# Shaping a nanobody against an HTH iclR-type domain-containing protein

The target is an HTH iclR-type domain-containing protein from Gammaproteobacteria.

Target sequence: MIEDDDTHRLQQALAALQAACPELDPSAVVVLLATREYRATGRDKGINTALLAQQLGFEHAMVYRAATELETRGYISSTPVGGASPALRLMPL

Starting nanobody, numbered sequentially along the chain: QVQLQESGGGLVQAGGSLRLSCAASGTDISLKFMGWYRQAPGKEREFVATIYVNGLLIYADSVKGRFTISRDNAKNTVYLQMNSLKPEDTAVYYCAVGSGLSDGGRIRYDYWGQGTQVTVSS

In silico complex, binder last:
Amino acid sequence: MIEDDDTHRLQQALAALQAACPELDPSAVVVLLATREYRATGRDKGINTALLAQQLGFEHAMVYRAATELETRGYISSTPVGGASPALRLMPL
Amino acid sequence: QVQLQESGGGLVQAGGSLRLSCAASGTDISLKFMGWYRQAPGKEREFVATIYVNGLLIYADSVKGRFTISRDNAKNTVYLQMNSLKPEDTAVYYCAVGSGLSDGGRIRYDYWGQGTQVTVSS
Repeated sequence: MIEDDDTHRLQQALAALQAACPELDPSAVVVLLATREYRATGRDKGINTALLAQQLGFEHAMVYRAATELETRGYISSTPVGGASPALRLMPL
Repeated sequence: QVQLQESGGGLVQAGGSLRLSCAASGTDISLKFMGWYRQAPGKEREFVATIYVNGLLIYADSVKGRFTISRDNAKNTVYLQMNSLKPEDTAVYYCAVGSGLSDGGRIRYDYWGQGTQVTVSS
């Protein structure tokens, strides 16, 4: 698999998303993109914020805050993940 | 072969500044995303900052407003300007380079540097 294909796809997706959503904080842009990419792999459930933070290499609090902004602005919906954890399951709208 | 070499670490008084450099060879950083991570003794490695190929910048909450990531594509180098340093910033700082956001939203860092020590004295 050629490394340049992945880089080009990421660059195009980030640029398109920034242009479409100029009001979003940078971390929210990346979280939104990752949430959409996860869903596009055919999974029935959305990614939870704890897993997303691990995959993106961010602090969970950053991802949680980004998810809250995205939901407030109507880009995603979220539901609490069971248990005592503050994690959210994210679905792109 | 991709190699990343960090430099610019050292001992600095609290409130001081340092600029870290990460010189890359074997890859064109203008086509990549680059990140800085740090690890203090006894702690897990933590995120510091990322610069994406499109110029998007993301910072950890603990450094936002004090640290600035940038790059110089002509020198194939990424920088971390660290201002208002605190003893809590003491760590080994690593740069990393990655090429893609894989299926499932995973960020893939393909290569890591050896690290440079930053020590902030009170």

All structures here are computed models, and the binding outcomes drawn from them are predictions, not measurements.

## The CDR3 and CDR2 loops

What happens when the binder takes S to G at position 102, G to S at 105 and R to G at 108? The result is a predicted gain and becomes the baseline, the design that further changes build on. G102 and G108 now brush target Q55, while position 105 loses its light contacts. The pose shifts, and binder V53 gains a backbone hydrogen bond to target Q11. Redistributing flexible glycines may help CDR3 settle, but no single change can be credited.

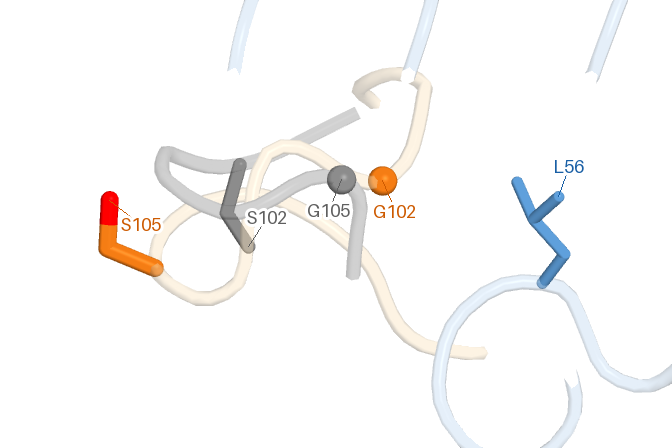
S to G at position 102 and G to S at 105 near target L56, with old side chains gray, new ones orange and target residues blue. Throughout, dashed lines are the polar contacts of just the one model drawn; only those that persist from model to model count as bonds in the text.

How about Y to K at position 52, L to S at 56 and I to L at 107? The calculation strongly disfavors this set and finds no reliable pose. In the baseline, Y52 lies against target L14 and V30, binder L56 against L14, Q18 and P26, and I107 against Q55. Offering charged and polar side chains to a largely nonpolar patch is a plausible cause.

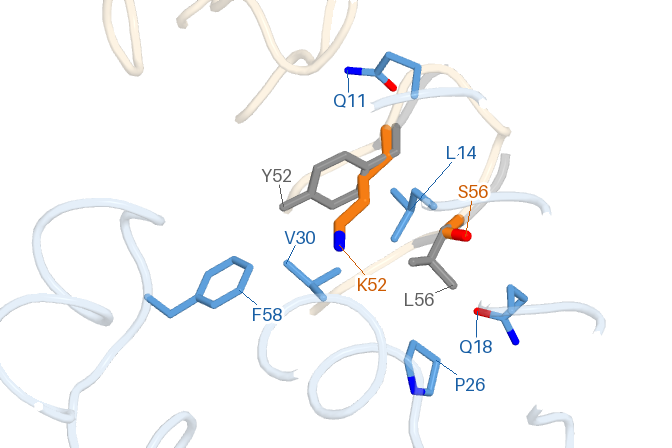
Y to K at position 52 and L to S at 56, overlaid on the earlier pose by target L14, P26 and V30.

What does D to P at position 103 do? It is predicted to boost binding and is kept. The aspartate only grazes the target, whereas proline rests on target G57. Binder G104 and S105 gain backbone-to-backbone hydrogen bonds with target Q55, although binder Y37 loses its bond to G57. Proline restricts the backbone and may hold the loop in a shape suited to this pairing.

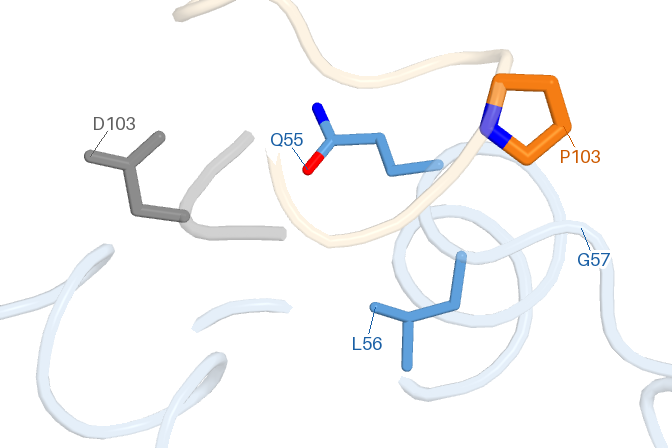
D to P at position 103, with target Q55, L56 and G57.

And Y to Q at position 109? This comes out ahead in the prediction and joins the baseline. Tyrosine leans on target M1, while glutamine has no lasting partner, so the contacts do not explain the gain.

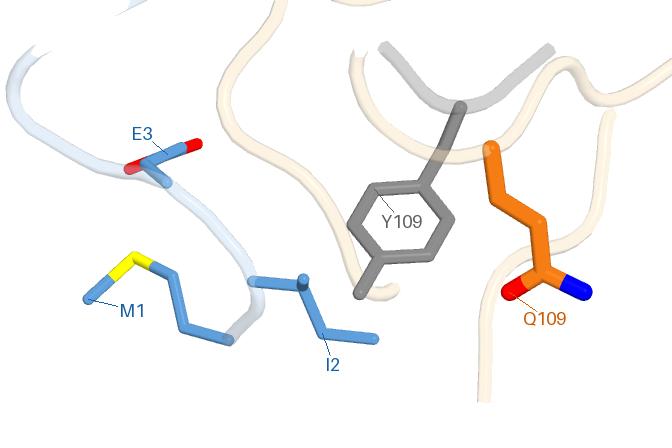
Y to Q at position 109, with target M1, I2 and E3.

What follows from L to M at position 101, P to S at 103 and R to I at 106? A large predicted loss follows. Methionine keeps leucine's contacts with target L33 and A34 but trades L56 for L10. Serine leaves target G57, and the loop's backbone bonds to Q55 disappear. Removing binder R106 from the like charge of target R43 apparently cannot compensate.

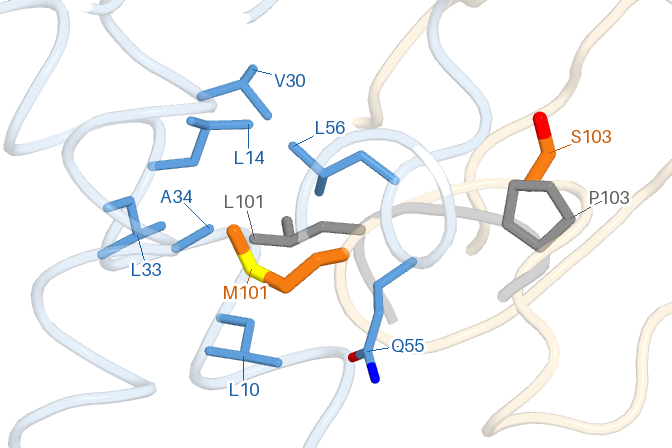
L to M at position 101 and P to S at 103, with target L10, L33, A34 and L56.

## Around target Q11 and Q55

How does V to P at position 53 fare? It falls far behind in the prediction. Proline still touches target Q11, but valine's backbone hydrogen bond is gone. The pose shifts, taking binder F47 off target G57 and F58. Proline's rigid ring and lack of an amide hydrogen may be a poor fit for this turn.

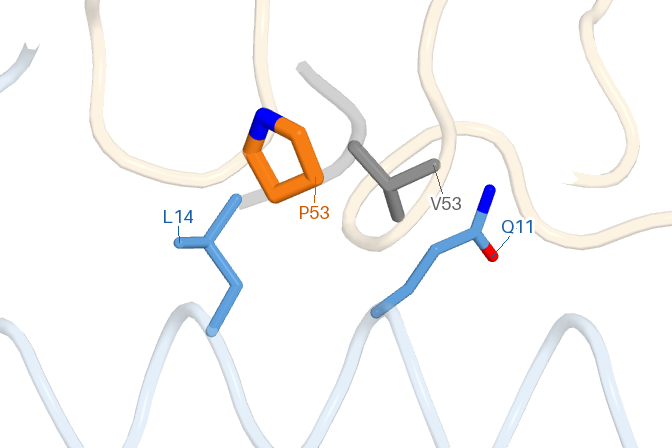
V to P at position 53, with target Q11 and L14.

What about L to S at position 31? Predicted binding is about level, and the baseline stays. Leucine skims target T7 and H8, and serine skims T7 and Q11, which suggests that neither contributes much.

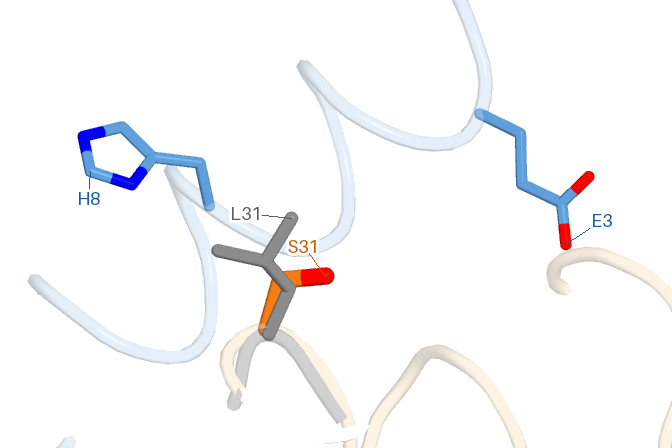
L to S at position 31, with target E3 and H8.

What if D to N at position 28, L to T at 31 and Y to F at 52 come together? They are predicted to diminish binding sharply. Position 28 stays unengaged, T31 gains a backbone hydrogen bond to target Q11, and F52 retains target L14 and V30. Farther away, CDR3 loses its backbone bonds to target Q55. That loss or the missing tyrosine hydroxyl could matter, but this step cannot separate them.

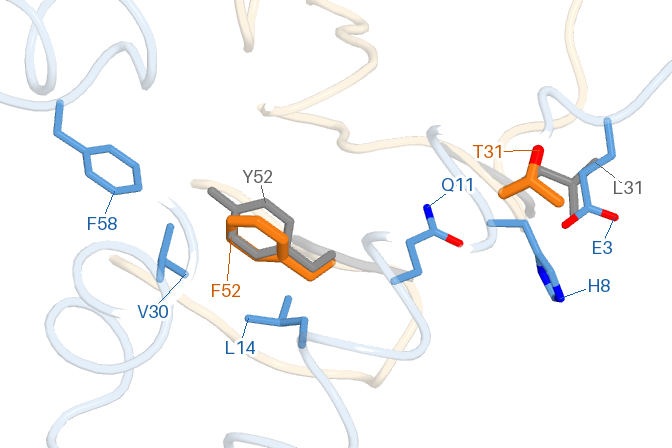
Y to F at position 52 and L to T at 31, with target Q11, L14 and V30.

Where do G to Q at position 104 and R to Q at 106 lead? They bring a large predicted loss. Glycine's backbone bond with target Q55 gives way to glancing contacts, and Q106 finds no steady partner. The binder shifts, and its F47 leaves target G57 and F58. Glycine may allow a bend that larger residues resist.

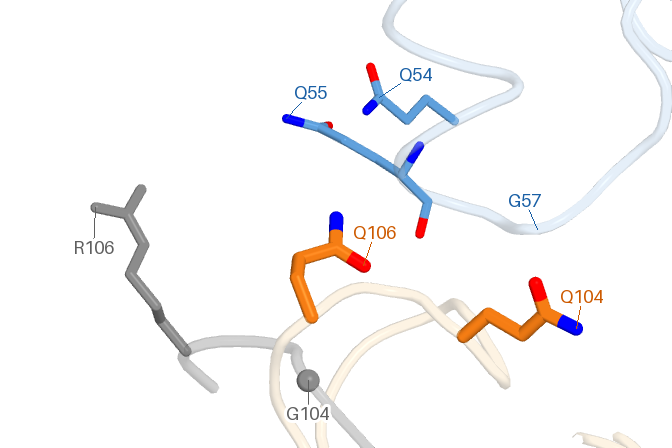
G to Q at position 104 and R to Q at 106, with target Q54, Q55 and G57.

What is the effect of V to Q at position 53? The prediction hardly moves, so valine stays. Glutamine preserves both the packing and the backbone bond with target Q11. Set beside the proline result, this suggests that backbone geometry matters more here than the side chain.

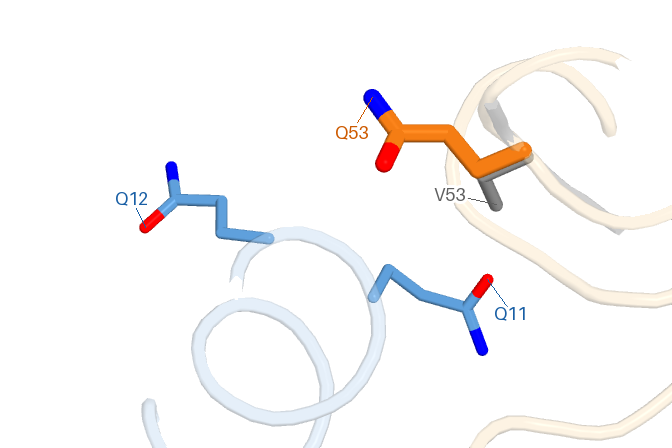
V to Q at position 53, with target Q11 and Q12.

## CDR3 and the neighboring loops

How do P to V at position 103, S to A at 105 and Q to Y at 109 perform? They are heavily disfavored by the calculation. Position 103 moves from target G57 to Y38, and the restored Y109 just reaches target L56. Binder positions 104 and 105 lose their backbone bonds to Q55, consistent with proline helping to shape the loop.

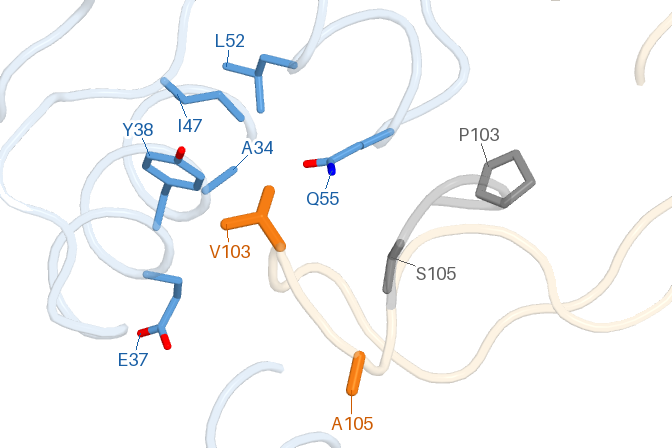
P to V at position 103 and S to A at 105, with target Y38 and Q55.

What comes of Y to V at position 111? It roughly ties in the prediction and is not kept. Neither residue holds a contact with the target, which probably explains the tolerance.

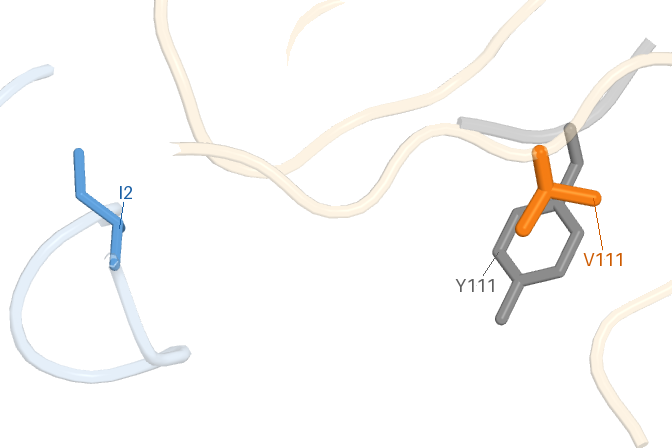
Y to V at position 111, with target I2.

And K to N at position 32 with G to I at 104? The pair comes out behind in the prediction. Position 32 swaps a faint contact with target E3 for one with I2. Binder I104 and S105 both lack the backbone bonds to target Q55, again suggesting that glycine suits this turn.

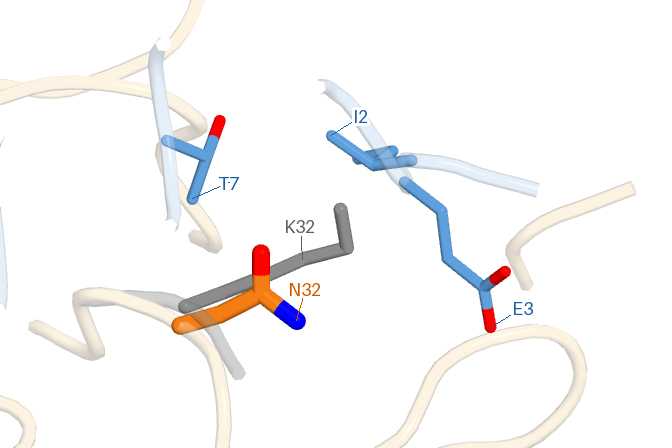
K to N at position 32, with target I2, E3 and T7.

What happens with Y to F at position 52, Y to W at 59 and L to M at 101? Predicted binding drops steeply. F52 keeps target L14 and V30, and position 59 still only grazes M62. Methionine retains target L33 but loses leucine's contacts with A34 and L56. Branched leucine may fill this patch better, though neither M101 nor F52 is tested alone.

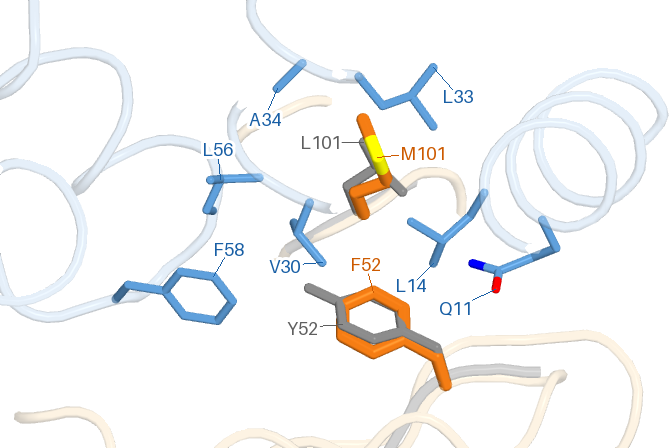
L to M at position 101 and Y to F at 52, with target L14, V30, L33, A34 and L56.

How does I to L at position 107 compare? The calculation shows no clear preference, and isoleucine remains. The side chain moves from target L10 to Y38, perhaps exchanging one nonpolar contact for a comparable one.

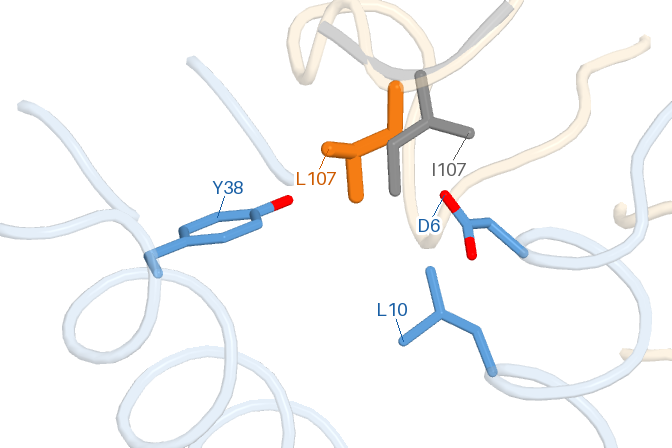
I to L at position 107, with target D6, L10 and Y38.

## Along the CDR2 strand

What do N to M at position 54 and Y to I at 59 bring? They give a predicted loss. Methionine still lies against target A15 but lacks asparagine's hydrogen bond to Q18, while position 59 remains at the fringe of target M62. The lost bond may contribute, but the changes are not separated.

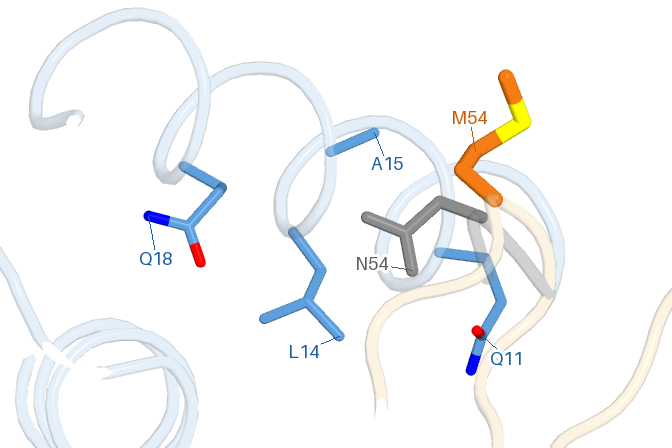
N to M at position 54, with target A15 and Q18.

How about L to F at position 57 with I to V at 58? The pair is favored by the calculation and becomes the baseline. Position 57 still skims target P26, and the smaller valine keeps P26, S27 and F58 while releasing V30. Binder K32 gains a salt bridge with target D4, and binder F33 settles on T7 and L10. These CDR1 contacts may outweigh the hydrogen bonds that binder V53 and N54 lose to target Q11 and Q18.

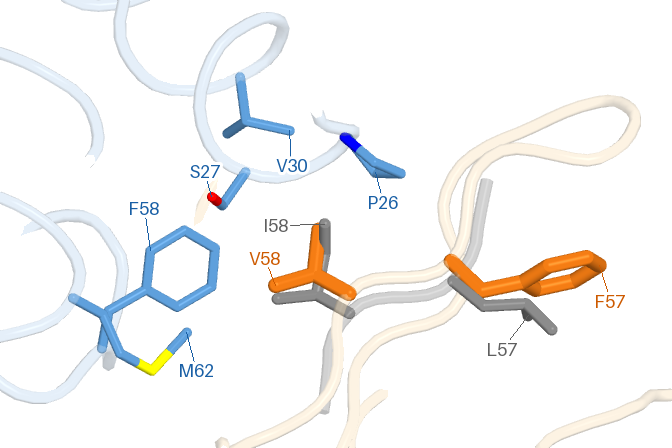
I to V at position 58 and L to F at 57, with target P26, S27, V30 and F58.

## The whole interface

This last baseline is the best design overall, far ahead of the start in the prediction. It carries the new residues F57, V58, G102, P103, S105, G108 and Q109.

Final sequence: QVQLQESGGGLVQAGGSLRLSCAASGTDISLKFMGWYRQAPGKEREFVATIYVNGLFVYADSVKGRFTISRDNAKNTVYLQMNSLKPEDTAVYYCAVGSGLGPGSRIGQDYWGQGTQVTVSS

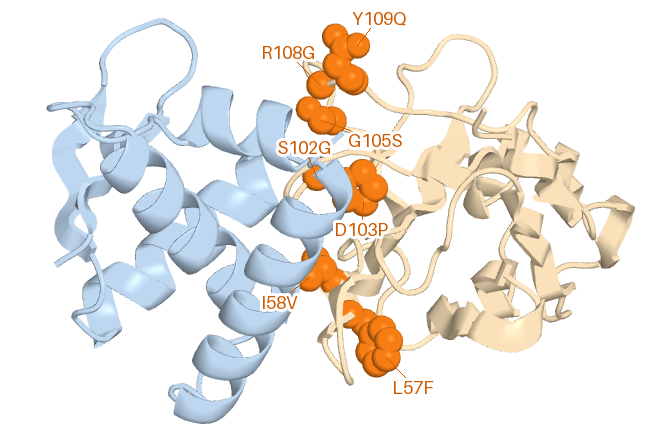
The final complex, with the target pale blue, the binder pale orange and side chains that differ from the start as orange spheres.

The predictions favor nonpolar and aromatic cover for the target's hydrophobic surface. Binder F33 and L101 meet target L10 and L14, with L101 also reaching L33, A34 and L56. Binder F47, Y52, L56 and V58 together cover target L14, P26, V30, F58 and M62. Charged partners complete the fit, with binder K32 facing target D4 and binder D61 facing R65.

They also favor a CDR3 turn with proline at 103 and glycine at 104, hydrogen bonded to the target backbone at Q54 and Q55. In the final design, the small polar side chain of S105 and the backbone of R106 supply those bonds. Binder positions 31, 107 and 111 tolerate the single changes tried.

The predictions argue against proline at binder position 53. With less certainty, because these changes come in combinations, they also argue against replacing Y52, L101, P103 or G104, and against placing charged or small polar side chains over the hydrophobic patch.